Engineer: The target is a Pseudomonas VapC family toxin from a type II toxin-antitoxin system: MKYLLDTHLLAWAMIDSPKLSNRARAIIMEPSNTLYFSVVSLWELAIKGRVDQVGISAAELREELLAAGYEELPIIAAHTLGVATLPPIHRDPFDRLLIATAASYMGGMTLLTHDATVAQYASTIVHV

The starting binder is a nanobody: EVQLVESGGGLVQAGGSLRLSCVASGITSHVRMFAWYRQPPGNERDWVATILGGSTAYADSVKGRFTVSRDNAKNTLYLQMNSLEPEDTATYYCWDKKDKIWGQGTLVTVSS

Modelled complex:
């Protein structure tokens, strides 16, 4: 399966946080799954300085994710234009771009999120 | 050049224990996902265990008997195999998810 992780999950995974749910751990630990991060999450961290109580820099997060075997997704026009079609359920622009990114992937990509509100956008989004 | 080298395989009696090692040269990240697989004679490779950071996961057939660990200072992965059974007979491989690299394997034979 192909999973795009939201920014909180990425940060929690890299520090092995107890906030990472058992369901999220099982998905991350499954060797046949392909795990993705979007540069949107790096941008979010760079702007906000931290995610939850995790004080990892955007550069450090990227280095750790690549070393752990995560695949990097760039932002492209299709992702940004897709945001305009999203209903106003969730207001965070970073999460909205993640939703649109996962939805644009022709081969099927599941957005994995810690946020139940984000999961309301589609049955293919998995709340953990 | 990235390489994985397994060792520690051999012949062991049923109920015995064995520790396999996998030395990962050219790989320096401590957060890298590694897995152990095994290939029984005449069969496909089966997943055994995964380690990522402090987290581990195991196939049902080995839970409670096998333990995966790592020593980051030595870039070495371990598979501690206890209460071995004849069906554990296989060539054991370590695997690096990032570069999708396999080791050469180490043969474990469990006699009854």
């Amino acid at each position: 399966m192909k999973y795009l992780l939201d920014t909180h999950l990425l940060a929690w995974a890299m520090i092995d946080s107890p906030k990472l749910s058992n369901r999220a751990r099982a998905i991350i630990m499954e060797p046949s799954n392909t795990l993705y991060f979007s540069v949107v999450s790096l941008w979010e961290l760079a702007i906000k300085g931290r995610v939850d109580q995790v004080g990892i820099s955007a550069a450090e997060l990227r280095e750790e994710l690549l070393a752990a075997g995560y695949e990097e997704l760039p932002i492209i026009a299709a992702h940004t234009l897709g945001v305009a079609t999203l209903p106003p359920i969730h207001r965070d622009p970073f999460d909205r771009l993640l939703i649109a990114t996962a939805a644009s992937y022709m081969g099927g990509m599941t957005l994995l999120t810690h946020d139940a509100t984000v999961a309301q956008y589609a049955s293919t989004i998995v709340h953990v | 050049e990235v390489q994985l080298v397994e060792s520690g395989g051999g012949l062991v009696q049923a109920g015995g224990s064995l520790r396999l090692s996998c030395v990962a040269s050219g790989i320096t990240s401590h957060v890298r996902m590694f897995a152990w697989y095994r290939q029984p004679p005449g069969n496909e490779r089966d997943w055994v265990a995964t380690i990522l950071g402090g987290s581990t996961a195991y196939a049902d057939s080995v839970k409670g008997r096998f333990t995966v660990s790592r020593d980051n200072a030595k870039n070495t992965l371990y598979l501690q195999m206890n209460s071995l059974e004849p069906e554990d007979t296989a060539t054991y491989y370590c695997w690096d998810k990032k570069d999708k690299i396999w080791g050469q394997g180490t043969l474990v034979t469990v006699s009854s």

How does it sit, with residues numbered sequentially along each chain?

Analyst: Every structure and outcome here is a prediction, with no binding measurements behind it. Binder M33, T50, L52, S55 and A57 gather around target M29, and S55 also hydrogen bonds to target D16 and R25. Binder W47 and W95 rest on target P31, while K97 bonds to the target backbone at P31 and N33. Binder S29, V31 and K98 lie along the target stretch from E64 to G69.

Engineer: Take T50P+S55M in CDR2. Both old residues touch target M29, and the serine bonds to target D16 and R25. What happens?

Analyst: Predicted binding is much stronger, so this variant becomes the incumbent, the design that further swaps build on. P50 spans target M29 and P31, and M55 lies against target D16, R25 and M29. Framework W47 gains a hydrogen bond to target E30, though some CDR3 contacts go. Better nonpolar packing may outweigh the lost serine bonds, but neither swap can be credited alone.

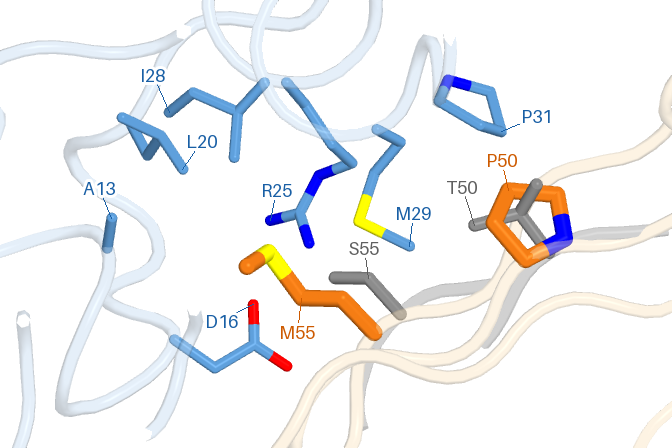
S55M and T50P near target D16, R25, M29 and P31, with old side chains gray, new ones orange and target residues blue. Each close-up shows one of several predicted models, with close polar atoms joined by dashes; some don't hold up in repeat predictions, and the text doesn't count them.

Engineer: What about G53K+M55S? Binder G53 has no stable partner, and M55 covers target D16, R25 and M29.

Analyst: The pair is predicted to be neutral, and the incumbent stays. K53 forms a salt bridge with target E64 and bonds to the backbone of target M14. S55 keeps only target M29, which binder A57 no longer touches. A gain at one position may cancel a loss at the other.

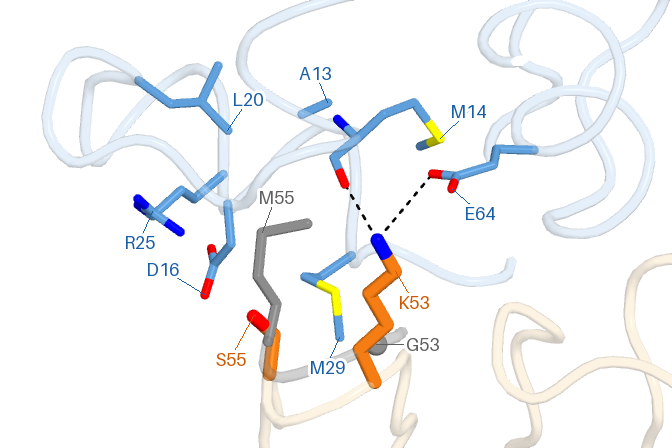
M55S and G53K with target M14, D16, R25, M29 and E64.

Engineer: Binder V31 leans on target E64, and K97 bonds to the backbone of target N33. How does V31L+K97Y fare?

Analyst: It scores far below the incumbent. No reliable pose emerges, so contacts cannot explain the drop. Tyrosine may be unable to replace a flexible lysine reaching for the target backbone.

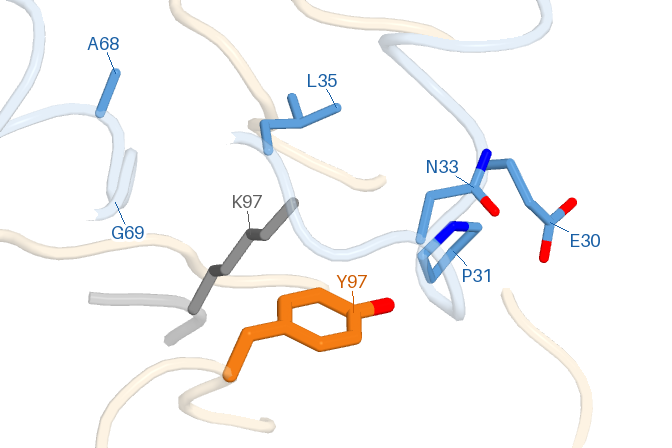
K97Y beside target E30, P31 and N33.

Engineer: Consider R32I+K98V+K100P. Binder R32 grazes target A67 and A68, K98 rests on target L66 and A67, and K100 just reaches target E71.

Analyst: Predicted binding is much weaker. I32 and V98 both touch target A67, but position 98 loses target L66, and P100 has no lasting contact. Removing three positive charges near the target's acidic E64 and E71 could be costly, as could a proline in CDR3.

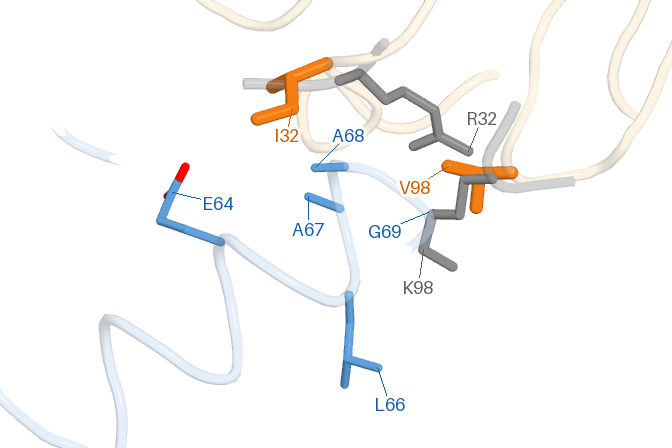
K98V and R32I with target E64, L66, A67 and A68.

Engineer: And P50N+G54Y? Binder P50 sits on target M29 and P31, while G54 brushes target D16.

Analyst: That is predicted to be deleterious. N50 bonds to the backbone of target M29 but gives up the proline's packing, and Y54 only skims the surface. Binder W47 also loses target E30, and V31 loses target E64. The new bond apparently does not repay those losses.

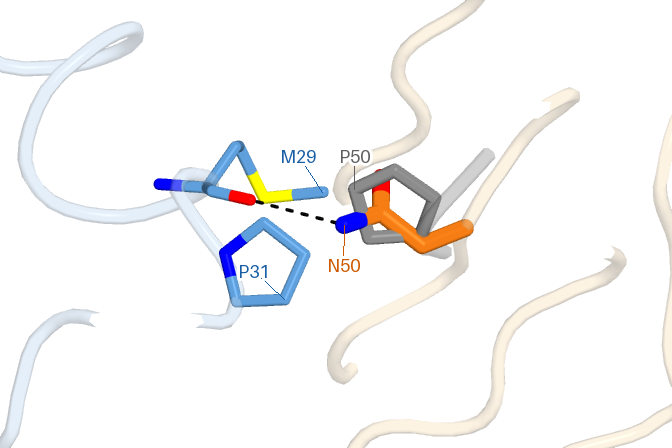
P50N next to target M29 and P31.

Engineer: How about V31I+A35M+K97M? Binder V31 contacts target E64, A35 hardly meets target P31, and K97 bonds to target N33.

Analyst: The variant scores well below the incumbent, with no dependable placement on the target. Methionine's side chain cannot donate lysine's hydrogen bond, which is one possible cause. Crowding from the larger residue at binder position 35 is another.

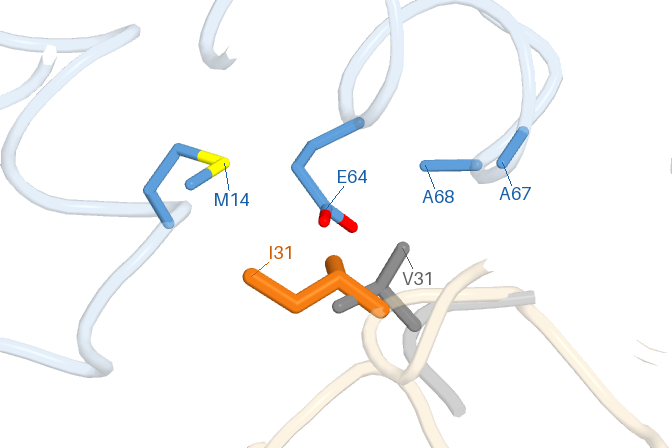
V31I with target M14, E64, A67 and A68.

Engineer: P50G+K98P+K100G changes the binder residues lying on target M29 and P31, on L66 and A67, and faintly on E71, respectively. What follows?

Analyst: It is predicted to be strongly deleterious, and its pose is uncertain. Glycine loosens a backbone and proline restricts it, so these swaps might reshape both CDR2 and CDR3.

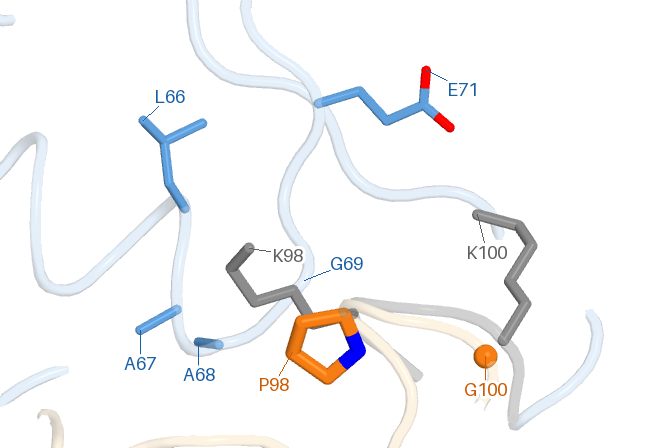
K98P and K100G near target L66, A67 and E71.

Engineer: Binder L52 touches target M29 and A68, and M55 touches target D16, R25 and M29. What does L52F+M55N do?

Analyst: Predicted binding is far weaker. Without a trustworthy pose, the effect of the bulkier ring cannot be separated from that of trading methionine for a shorter, polar side chain.

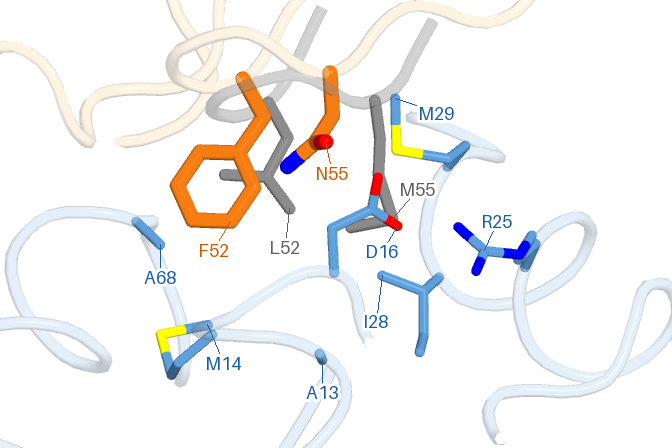
M55N and L52F with target D16, R25, M29 and A68.

Engineer: And V31L+M55R+A57F? Binder V31 meets target E64, M55 spans target D16, R25 and M29, and A57 also meets target M29.

Analyst: This scores far below the incumbent and finds no convincing pose. Arginine might be repelled by target R25, or phenylalanine might not fit where alanine does, but both ideas are conjecture.

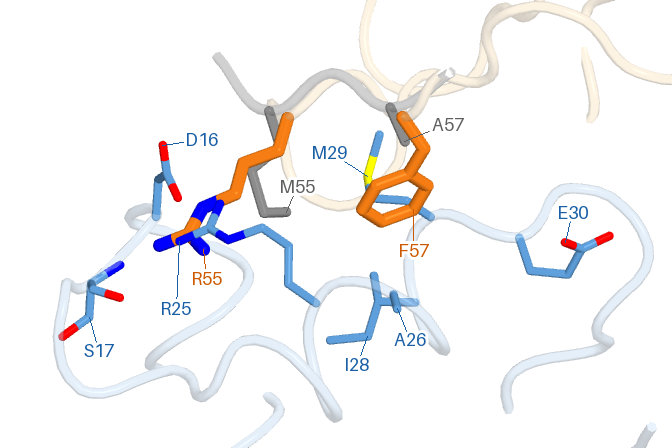
M55R and A57F laid onto the earlier design's pose, near target D16, R25 and M29.

Engineer: Take V31H+G53K. The valine lies against target E64, and the glycine makes no consistent contact.

Analyst: Predicted binding is stronger, and this is the new incumbent. H31 keeps the packing on target E64 and adds a hydrogen bond to it. K53 again makes a salt bridge to that glutamate and bonds to the backbone of target M14, this time with binder M55 retained. Polar partners plausibly suit the carboxylate better than valine alone.

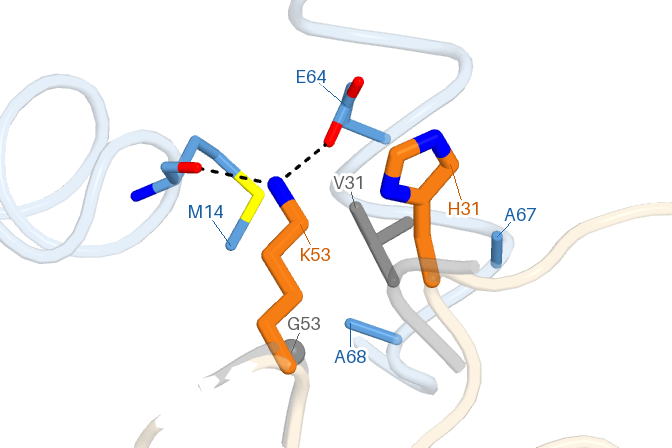
V31H and G53K beside target M14 and E64.

Engineer: Binder H31 now bonds to target E64, while K98 bonds to the backbone of target L66 and rests on target A67. What about H31Q+K98F?

Analyst: The pair is predicted to be highly deleterious. Q31 still touches target E64, and F98 covers target L66 and A67, but both hydrogen bonds vanish. Packing alone seems insufficient along this helix.

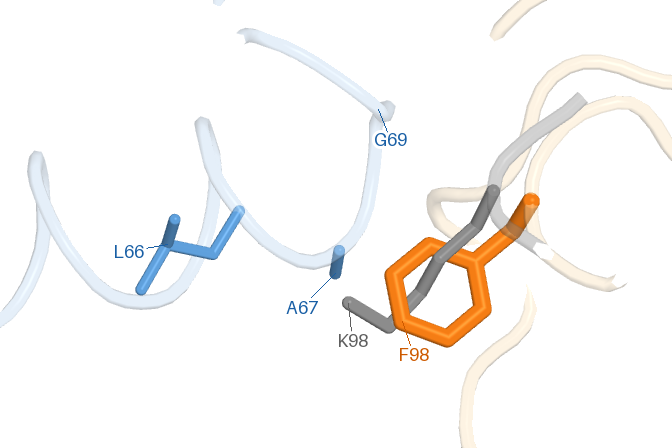
K98F with target L66, A67 and G69.

Engineer: How does I51F+K98L compare? Binder I51 only grazes target M29, and K98 has those same contacts with target L66 and A67.

Analyst: Predicted binding is much weaker, with no settled pose. Leucine lacks lysine's charge and hydrogen bond donor, though the larger ring at position 51 could also disturb the nanobody itself.

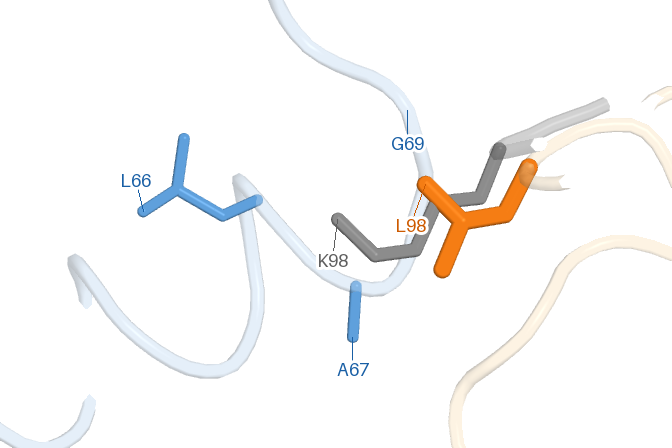
K98L near target L66, A67 and G69.

Engineer: Consider P50T+M55N. The proline packs against target M29 and P31, and the methionine against target D16 and M29.

Analyst: It scores below the incumbent. T50 bonds to the backbone of target M29, and N55 bonds to target D16 and R25, yet binder W47 loses target E30. The same loss accompanies P50N, suggesting that proline helps the tryptophan meet the target. Extra hydrogen bonds need not improve a design.

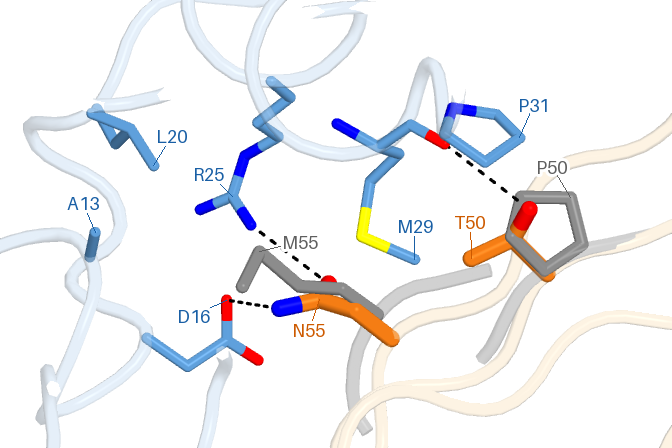
M55N and P50T with target D16, R25, M29 and P31.

Engineer: What of L52F+G54S+T56R? Binder L52 contacts target M29 and A68, while G54 and T56 skim target D16 and M29, respectively.

Analyst: These swaps are predicted to be beneficial, and all three join the incumbent. F52 keeps leucine's partners and adds target M14. S54 bonds to target D16 through both backbone and side chain, while R56 remains marginal. Binder K53 now also packs against target M14, and M55 trades target D16 for L20. The ring and the serine are plausible contributors. Since F52 is tolerated here, the earlier L52F+M55N drop may reflect the asparagine or the different neighbors.

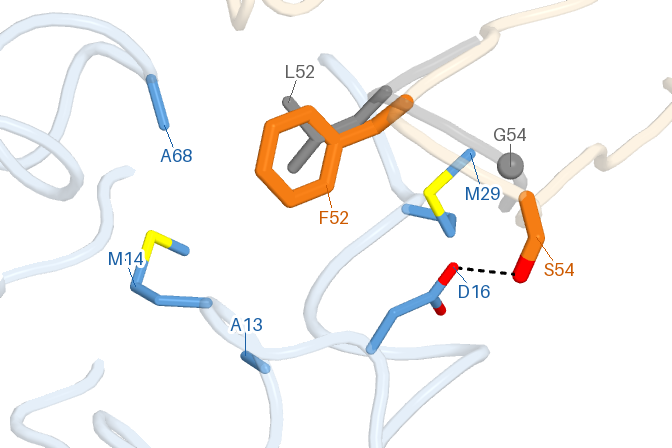
L52F and G54S beside target M14, D16, M29 and A68.

Engineer: Binder K53 engages target M14, D16 and E64, and K97 bonds to the backbone of target N33. What happens with K53V+K97V?

Analyst: That variant scores far below the incumbent, and its placement is unresolved. Valine's side chain can supply neither a salt bridge nor a hydrogen bond, so either swap could be responsible.

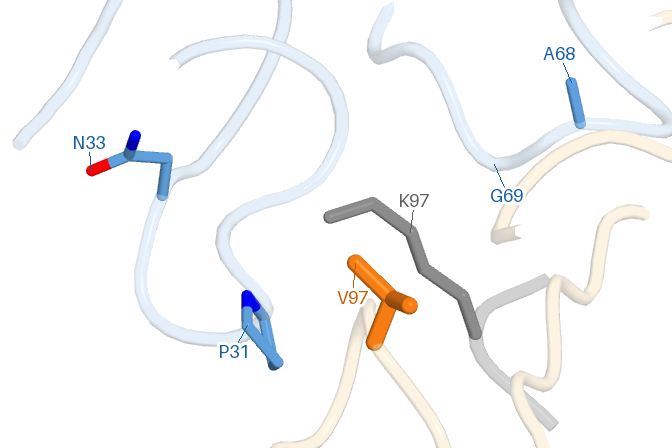
K97V with target P31, N33, A68 and G69.

Engineer: And H31F+M33F? Binder H31 bonds to and lies against target E64, and M33 touches target M29.

Analyst: Predicted binding is about unchanged, so the incumbent stands. F31 packs against target E64 without the bond, while F33 reaches target P31 as well as M29. Added packing may offset the lost polar contact.

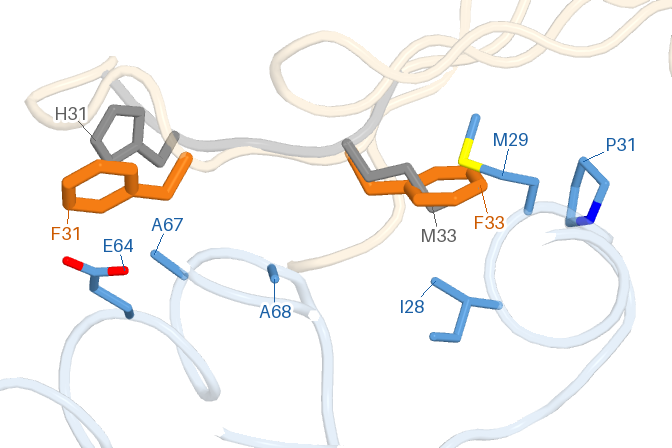
M33F and H31F near target M29, P31 and E64.

Engineer: How about R32K+S54R? Binder R32 brushes target A67, and S54 hydrogen bonds to target D16.

Analyst: It is predicted to be severely deleterious, and no credible pose shows why. Although arginine complements aspartate's charge, it may be too large for the close approach that serine allows.

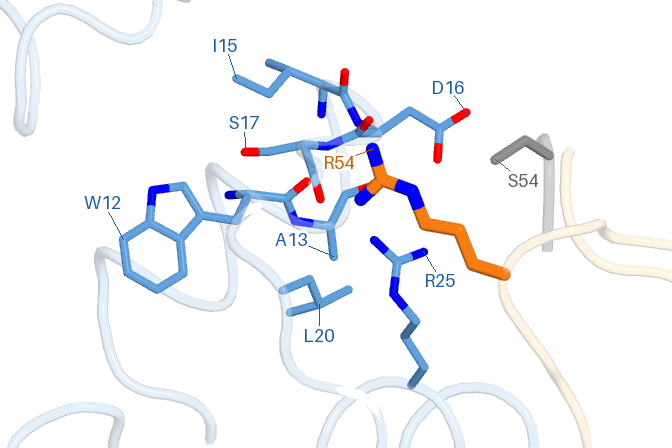
S54R laid onto the earlier design's pose, with target A13, I15, D16 and R25.

Engineer: Which design is best overall?

Analyst: The incumbent carrying V31H+T50P+L52F+G53K+G54S+S55M+T56R. Its predicted binding is much stronger than the starting design's, and its interface is modelled with confidence. Its sequence is: EVQLVESGGGLVQAGGSLRLSCVASGITSHHRMFAWYRQPPGNERDWVAPIFKSMRAYADSVKGRFTVSRDNAKNTLYLQMNSLEPEDTATYYCWDKKDKIWGQGTLVTVSS

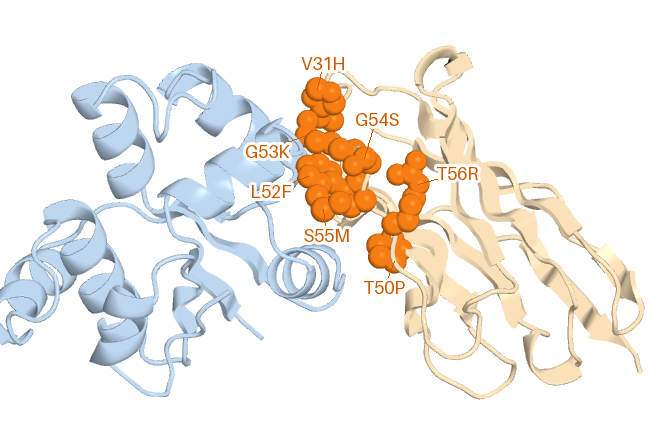
The whole final complex, with the target pale blue, the binder pale orange and side chains that differ from the start as orange spheres.

Engineer: What does this target want from a binder?

Analyst: The predictions favor a nonpolar cluster around target M29 and P31, supplied by binder M33, P50, F52 and M55 with framework Y37 and W47. Proline at 50 goes with the bond from W47 to target E30. Around that cluster they favor polar partners: a small donor, S54, for target D16, and K53 and H31 for target E64, although phenylalanines at binder positions 31 and 33 are tolerated together.

They also favor keeping binder K97 by the backbone of target N33, and K98 by target A67, since every variant replacing either scores far lower. They argue against giving up P50, shortening M55 to a polar residue, or placing a bulky side chain at binder position 54. Every variant combines swaps, so these preferences for individual positions remain inferences.